User: How can a small protein grip a surface where oily side chains lie between charged ones that are costly to take out of water? That is the problem at this site on bacterial KdsC, the 3-deoxy-D-manno-octulosonate 8-phosphate phosphatase.

The target sequence: MDRLQPGAVPAGRAVSDSGGFPAPVLERAARVVLVSFDVDGVLTDGRIVYSERGDEIKAFHVQDGSAIKMLQAEGVQCAIITGRTSTIVERRAGELGVAHVHQGVEDKASVLEALLARLGIDADRAAHVGDDLPDLPAFAAVGLAIGVPNGHPAALARTHYVTRTAGGQGVAREVCELVLRARGRWSYGP

The starting 66-residue minibinder: MTVLQTYLAVREAKALHREYRAANPEEPDPPARPGGDLTASEYFDRLEAKYERRLERHLRREREQQ

The two are predicted to dock like this:
């Protein structure tokens, strides 16, 4: 098997299928049926913004919204697990149909473990997207730990993949692409 | 086993934060999360204590099952 016929697509090469993601990362992503997202620094850029009246404002990327809906349409459950409490997050989760929203969480790993147990999902079939040292226990509790480039370098050292996209700039869209490409279900182009 | 793995991850996060503080002695201890009440050191201390208790309970149950 040392030559290809003219005009044939080489076996095992599907550049659009991989999307440039490393093969070991795709192997882990192929098992994923639940993705847990942190909010600040992941779905947002991590800044705290106040109005003149003192109201907190959060900015979400529209591509993350469509990505979360795409994941759910493909049968991948989405969860939000965040240490802060915000009605803004509750509203956004409601808009996106995210059923698993845990705010005010001190111990992300414990909450994630309980969620997975309730849903009957093995840890190796879950992913967590985080950005800081408090995410390390959650990274240890999942089969695919994902960091963002704006995250704490030491926390990123304990992930399987660091997104190309920074927090607030479409991170969940990139994660959606990774998971769906790994399952052969990505229908967008490169 | 899962309790042990999570405990070790908490210990590691605490140690990494301590290393950061040692390398940056003039910076205040940052909050554990933006706008939060706890400093990162206080947060990791609390989390470590929680997992120490969980691990102790786990190990005690293993001894009692022998």
């Amino acid at each position: 098997m040392d030559r290809l016929q003219p005009g044939a697509v080489p076996a095992g090469r599907a550049v659009s299928d991989s999307g440039g993601f490393p093969a070991p990362v795709l192997e882990r992503a192929a098992r994923v049926v639940l993705v847990s997202f942190d909010v600040d620094g992941v779905l947002t850029d991590g800044r705290i913004v106040y109005s003149e009246r003192g109201d907190e404002i959060k900015a979400f990327h529209v591509q993350d919204g469509s990505a979360i809906k795409m994941l759910q349409a493909e049968g991948v459950q989405c969860a939000i697990i965040t240490g802060r409490t915000s009605t803004i997050v509750e509203r956004r989760a409601g808009e996106l149909g995210v059923a698993h929203v845990h705010q005010g969480v001190e111990d992300k790993a414990s909450v994630l473990e309980a969620l997975l147990a309730r849903l009957g999902i093995d840890a190796d079939r879950a992913a967590h997207v985080g950005d800081d040292l408090p995410d390390l226990p959650a990274f240890a509790a999942v089969g695919l730990a994902i960091g963002v480039p704006n995250g704490h370098p030491a926390a990123l050292a304990r992930t399987h993949y660091v997104t190309r996209t920074a927090g607030g700039q479409g991170v969940a869209r990139e994660v959606c692409e990774l998971v769906l490409r790994a399952r052969g279900r990505w229908s967008y182009g490169p | 086993m899962t309790v042990l793995q999570t405990y070790l991850a908490v210990r590691e996060a605490k140690a990494l934060h301590r290393e950061y503080r040692a390398a940056n002695p003039e910076e205040p201890d940052p909050p554990a999360r933006p706008g939060g009440d706890l400093t990162a050191s206080e947060y990791f201390d609390r989390l470590e204590a929680k997992y120490e208790r969980r691990l102790e309970r786990h190990l005690r149950r293993e001894r009692e099952q022998q």

Advisor: It has to match shape and chemistry together. The structures and outcomes discussed here are computed predictions, plausible but untested by experiment. Each mutant is made from, and compared with, the current lead, initially the starting design.

User: What does A9M do in the binder's first helix? Ala9 only grazes target Leu136, Pro137 and Ala140.

Advisor: The modelled interaction gets weaker. Methionine reaches target Leu136, Ala140 and Arg158, but its bulk may keep the helix from settling.

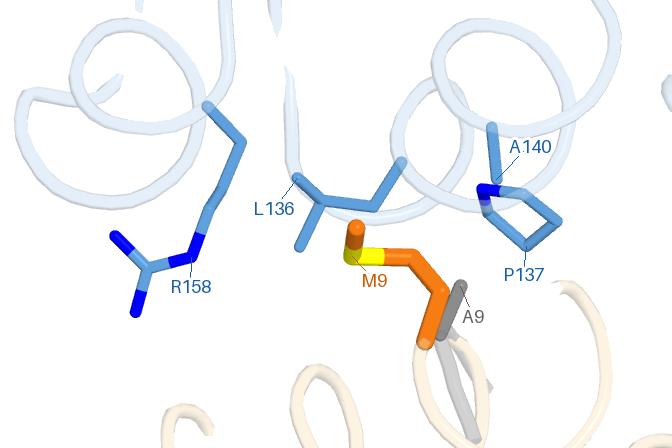
A9M beside target Leu136, Pro137, Ala140 and Arg158, with the old side chain gray, the new one orange and target residues blue. Dashes in these pictures mark polar contacts in a single prediction; the discussion ignores those that don't recur across predictions.

User: In the second helix, Tyr51 lies against target Asp107 and hydrogen-bonds to it. What about Y51M?

Advisor: Predicted binding is far weaker, and the binder cannot be placed reliably. Methionine lacks a hydrogen-bond donor for Asp107, a likely cause.

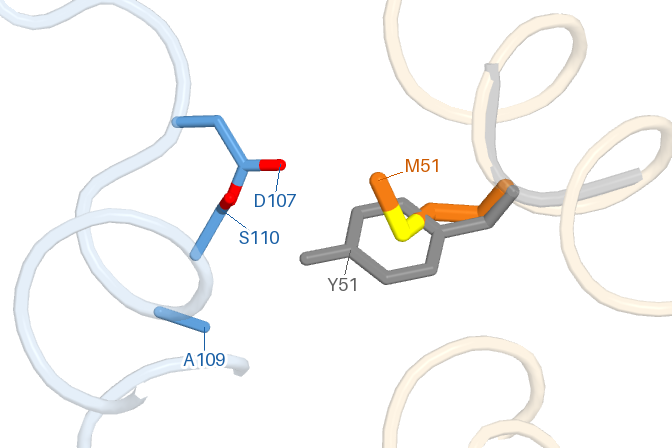
Y51M overlaid on the earlier pose, with target Asp107, Ala109 and Ser110.

User: Binder Glu12, in the first helix, forms a salt bridge with target Arg158. How does E12Y fare?

Advisor: The modelled interaction is essentially unchanged, so the lead stays. Tyrosine rests against target Leu136 and Arg158, perhaps making up in packing for the lost charge pair.

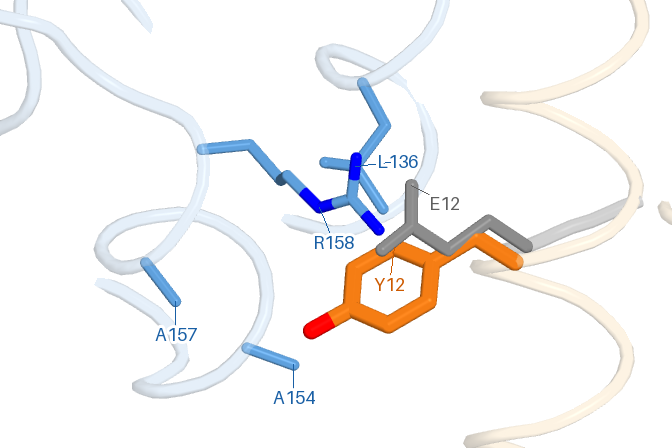
E12Y with target Leu136, Ala154, Ala157 and Arg158.

User: And E12W, replacing that same salt bridge partner?

Advisor: This weakens the modelled interaction. Tryptophan touches the same target residues as tyrosine, so contacts alone don't explain the difference. Its larger ring may fit less comfortably.

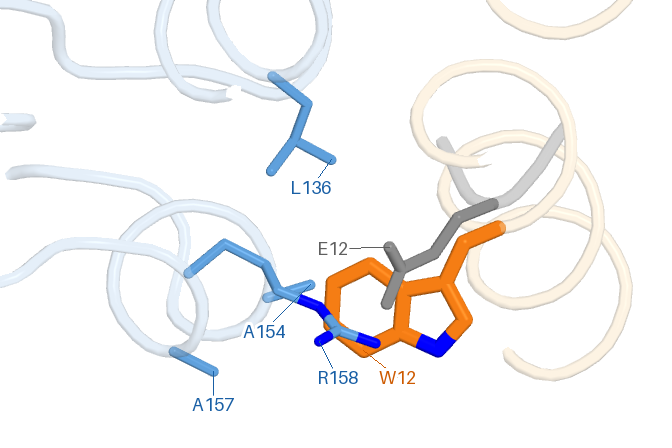
E12W with target Leu136, Ala154, Ala157 and Arg158.

User: What if E12K reverses the charge facing target Arg158?

Advisor: The prediction is a weaker interaction, with no dependable placement. Lysine probably turns attraction to the arginine into repulsion.

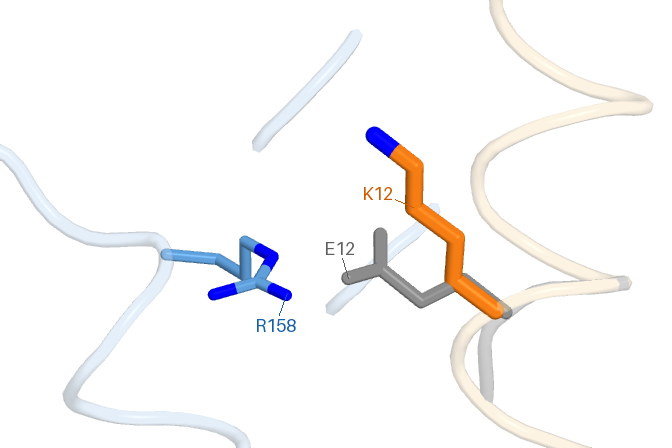
E12K overlaid on the earlier pose, beside target Arg158.

User: Thr6, early in the first helix, hydrogen-bonds to target Glu113 and touches Pro137. What comes of T6H?

Advisor: Modelled binding weakens. Histidine keeps the hydrogen bond but loses the proline contact, suggesting that threonine's compact shape matters alongside its polarity.

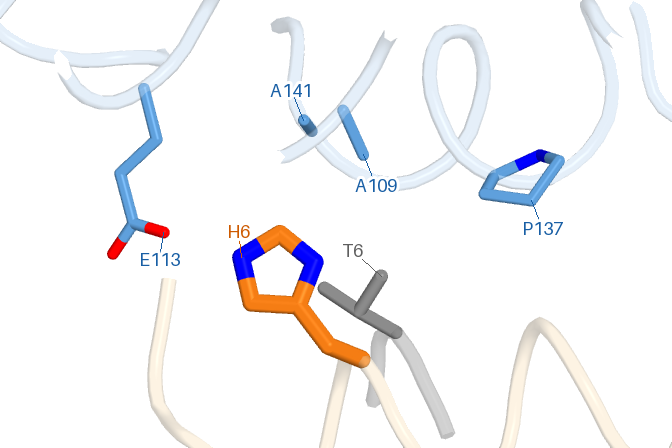
T6H with target Ala109, Glu113, Pro137 and Ala141.

User: T6Y+R54Y changes both that threonine and second-helix Arg54, which forms a salt bridge with target Glu113. What happens?

Advisor: The modelled interaction becomes much weaker, and the binder's position is uncertain. Replacing both partners of Glu113 with bulky rings may be responsible, though neither substitution is isolated.

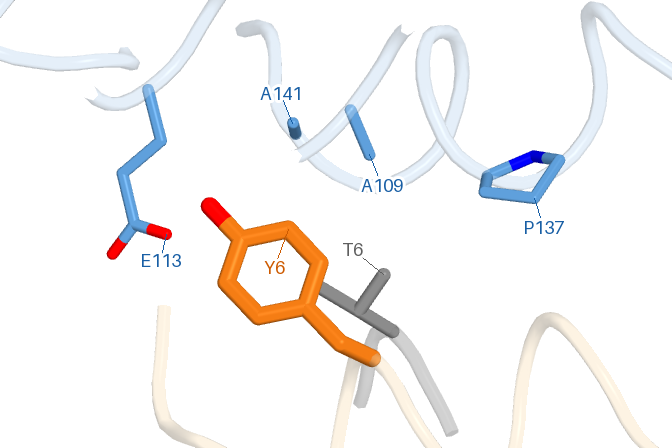
T6Y with target Ala109, Glu113, Pro137 and Ala141.

User: Back at binder Tyr51, the partner of target Asp107, what does Y51I do?

Advisor: It gives a weaker predicted interaction and no trustworthy arrangement. Like methionine, isoleucine has no side-chain donor, which again points to the missing hydrogen bond.

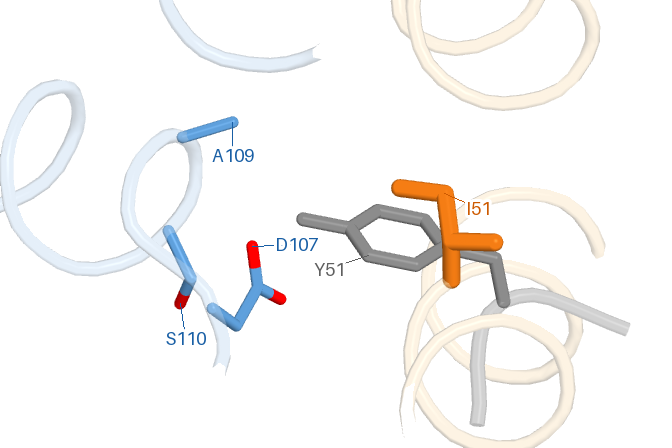
Y51I with target Asp107, Ala109 and Ser110.

User: And R54H alone, at the salt bridge to target Glu113?

Advisor: The computed interaction loses strength, leaving the starting design as the current lead. Histidine finds no lasting partner, although binder Met1 now touches target Ala140 and Ala141. Shorter and mostly neutral, histidine is probably a poor stand-in for arginine.

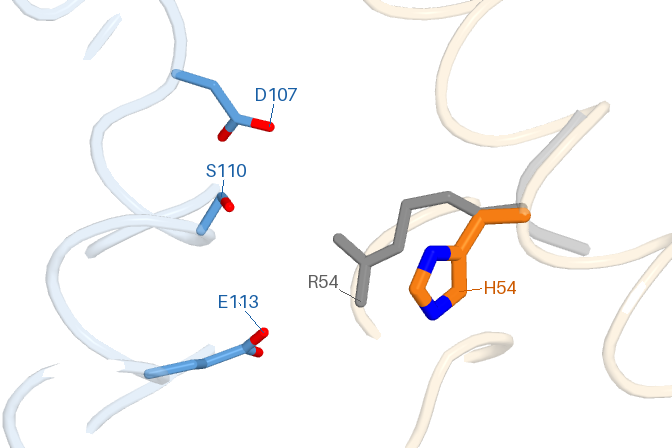
R54H with target Asp107, Ser110 and Glu113.

User: His17, in the first helix, just brushes target Leu133. What is the effect of H17Y?

Advisor: The modelled interaction gets far stronger, and this mutant becomes the current lead. Tyrosine packs against Leu133, whose oily side chain plausibly suits the larger, less polar ring. The binder also shifts: Thr6 meets target Ala109, and Ala9 meets Ala140 and Ala141, while binder Val10 leaves target Pro137 and binder Pro34 leaves Ile48 and Arg84. Some of the gain may come from this reseating.

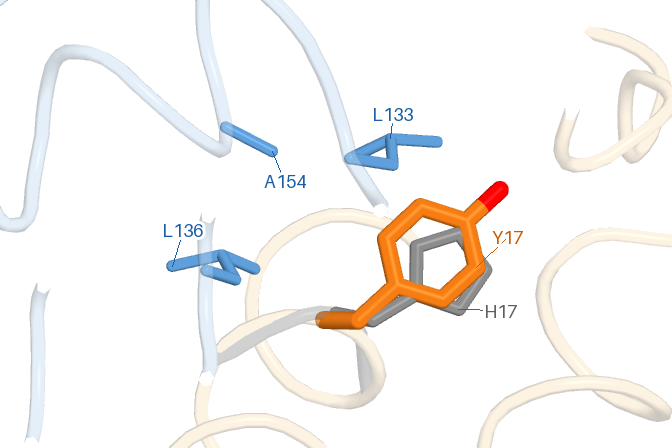
H17Y with the old binder overlaid on the new pose, beside target Leu133, Leu136 and Ala154.

User: One helical turn along, binder Tyr20 lies against target His152 and Ala154. What about Y20N?

Advisor: Predicted binding weakens sharply. Asparagine makes no consistent contact, and the binder moves, giving up the recent packing at Thr6 and Ala9. The ring probably helps hold the helix in position.

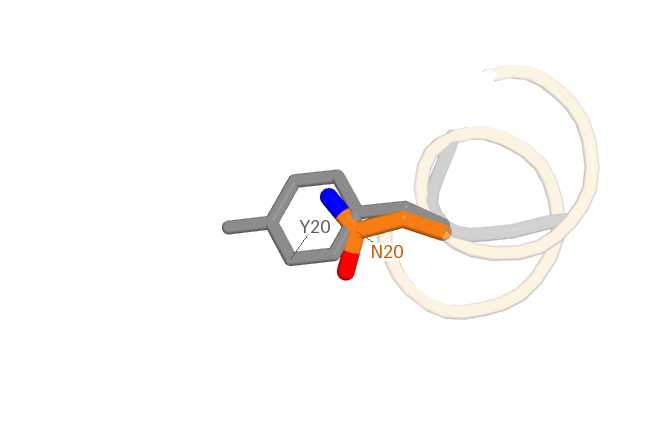
Y20N with the old binder overlaid on the new pose.

User: In the current lead, first-helix Leu16 touches target Arg158, and loop residue Pro30 skims target Leu133. How does L16A+P30E do?

Advisor: It strengthens the modelled interaction, so both substitutions join H17Y in the lead. Ala16 sits against target Leu136 and Arg158, while Glu30 has no stable target partner. Binder Glu19 gains a salt bridge to Arg158, and Tyr20 reaches target Pro153, though Glu12 and Tyr51 lose some packing. A smaller residue 16 may let the helix approach more closely, but the credit cannot be divided.

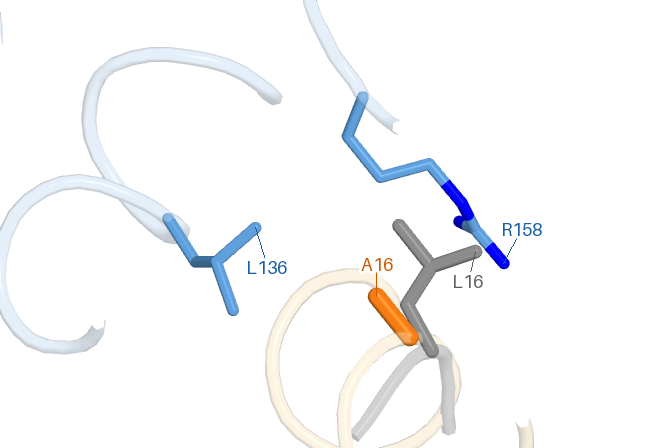
L16A with target Leu136 and Arg158.

User: What about A9L+A15L in the first helix? Ala9 nestles against target Ala140 and Ala141, and Ala15 hardly reaches Arg158.

Advisor: A much weaker modelled interaction results. Leu9 adds contacts with target Ala109 and Glu113, and Leu15 holds nothing steadily, while binder Met1 loses target Glu113, Ala123 and Ala141. Crowding at position 9 would agree with A9M, although A15L may contribute.

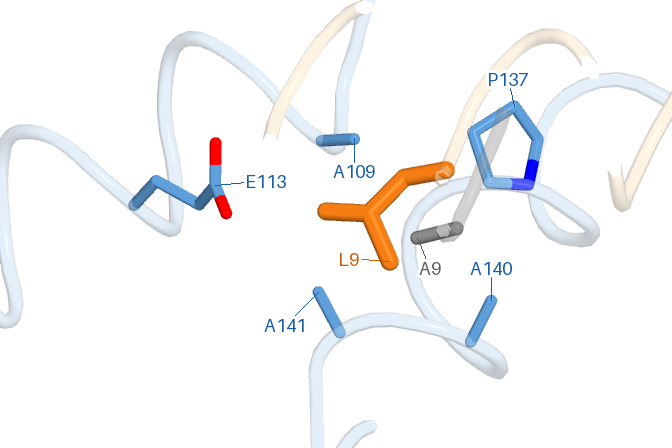
A9L with target Ala109, Glu113, Pro137, Ala140 and Ala141.

User: On the same helix, Ala13 touches target Leu136 and Pro137, and Ala16 touches Leu136 and Arg158. What does A13L+A16I give?

Advisor: Computed binding is far weaker. Leu13 keeps the same neighbors, but Ile16 loses Leu136, and binder Met1 again loses its contacts. Either larger side chain, or both, may prop the helix away from the target.

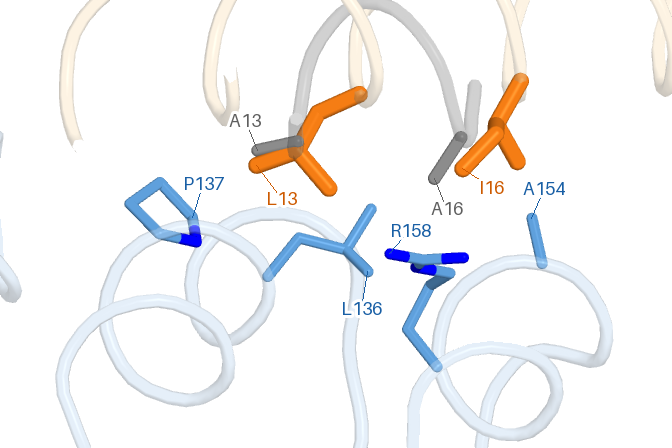
A13L+A16I with target Leu136, Pro137, Ala154 and Arg158.

User: T6A+A16E changes that same Ala16 along with Thr6, which now touches target Ala109 and hydrogen-bonds to Glu113. What is the outcome?

Advisor: The modelled interaction weakens. Glu16 touches target Ala154 and forms a salt bridge with Arg158, but Ala6 has no persistent contact, and binder Met1 and Ala9 lose some packing. The new charge pair may not repay the loosening at the start of the helix, though the two effects aren't separated.

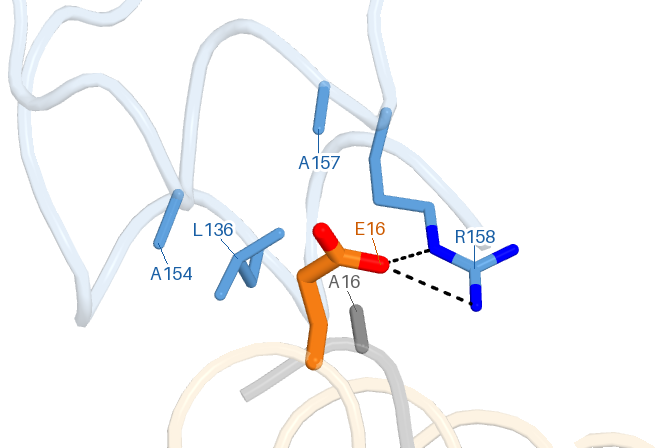
A16E with target Leu136, Ala154, Ala157 and Arg158.

User: Second-helix Lys50 forms a salt bridge with target Asp107. What does K50R do?

Advisor: Predicted strength stays about level, and the lead keeps lysine. Arginine pairs with both target Glu106 and Asp107, but either positive side chain appears sufficient here.

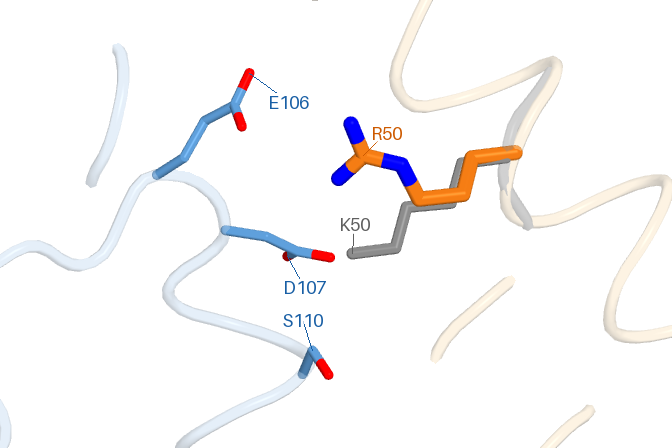
K50R with target Glu106, Asp107 and Ser110.

User: Binder Tyr51 still lies against target Asp107, and now hydrogen-bonds to both it and the Ser110 backbone. How about Y51Q?

Advisor: The modelled interaction grows stronger, making this the current lead. Glutamine hydrogen-bonds to Asp107 and Ser110. Nearby, binder Arg46 and Leu47 engage target Glu106, while Lys50 gives up its bridge to Asp107. Taken with methionine and isoleucine, this suggests that position 51 needs hydrogen bonding more than a ring.

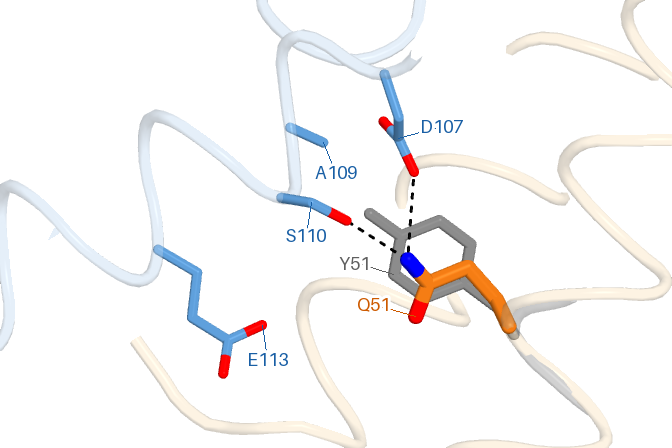
Y51Q with target Asp107, Ala109, Ser110 and Glu113.

User: Which design comes out best overall?

Advisor: The one carrying L16A+H17Y+P30E+Y51Q, with a confidently predicted interface and a far stronger modelled interaction than the start.

Its sequence: MTVLQTYLAVREAKAAYREYRAANPEEPDEPARPGGDLTASEYFDRLEAKQERRLERHLRREREQQ

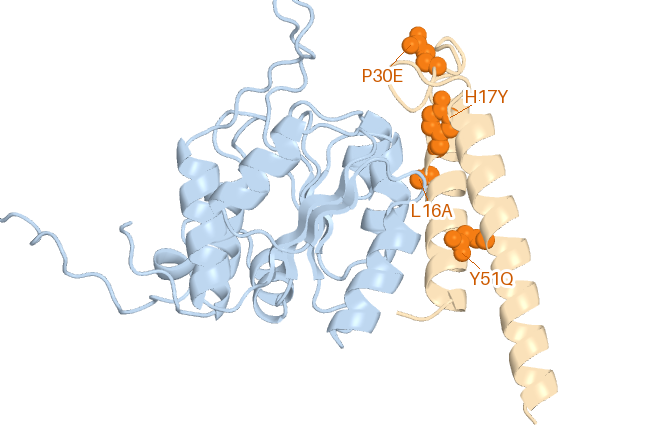
The final complex, with the target pale blue, the binder pale orange and side chains that differ from the start as orange spheres.

User: So what does this target want from a binder?

Advisor: Along the first helix, the predictions favor small side chains followed by aromatic ones. Alanines at binder positions 9, 13 and 16 fit against target Leu136, Pro137, Ala140 and Ala141, although the evidence for 13 and 16 comes from paired substitutions. Tyrosine at 17 covers target Leu133, and tyrosine at 20 covers His152, Pro153 and Ala154. From the second helix, Tyr43 and Phe44 add packing around target Leu133 and Pro134.

Around that core, they favor matched polar groups: binder Thr6 and Arg54 for target Glu113, a hydrogen-bonding residue such as glutamine at 51 for target Asp107 and Ser110, and positive charges at 46 and 50 near target Glu106. Binder Glu12 and Glu19 pair with target Arg158, though tyrosine at 12 serves about as well in the starting design.

They disfavor bulk where the first helix lies close, lysine or tryptophan at 12, a nonpolar side chain at 51, and giving up Tyr20 or the partners of target Glu113. Touching more of the target does not by itself strengthen the modelled interaction.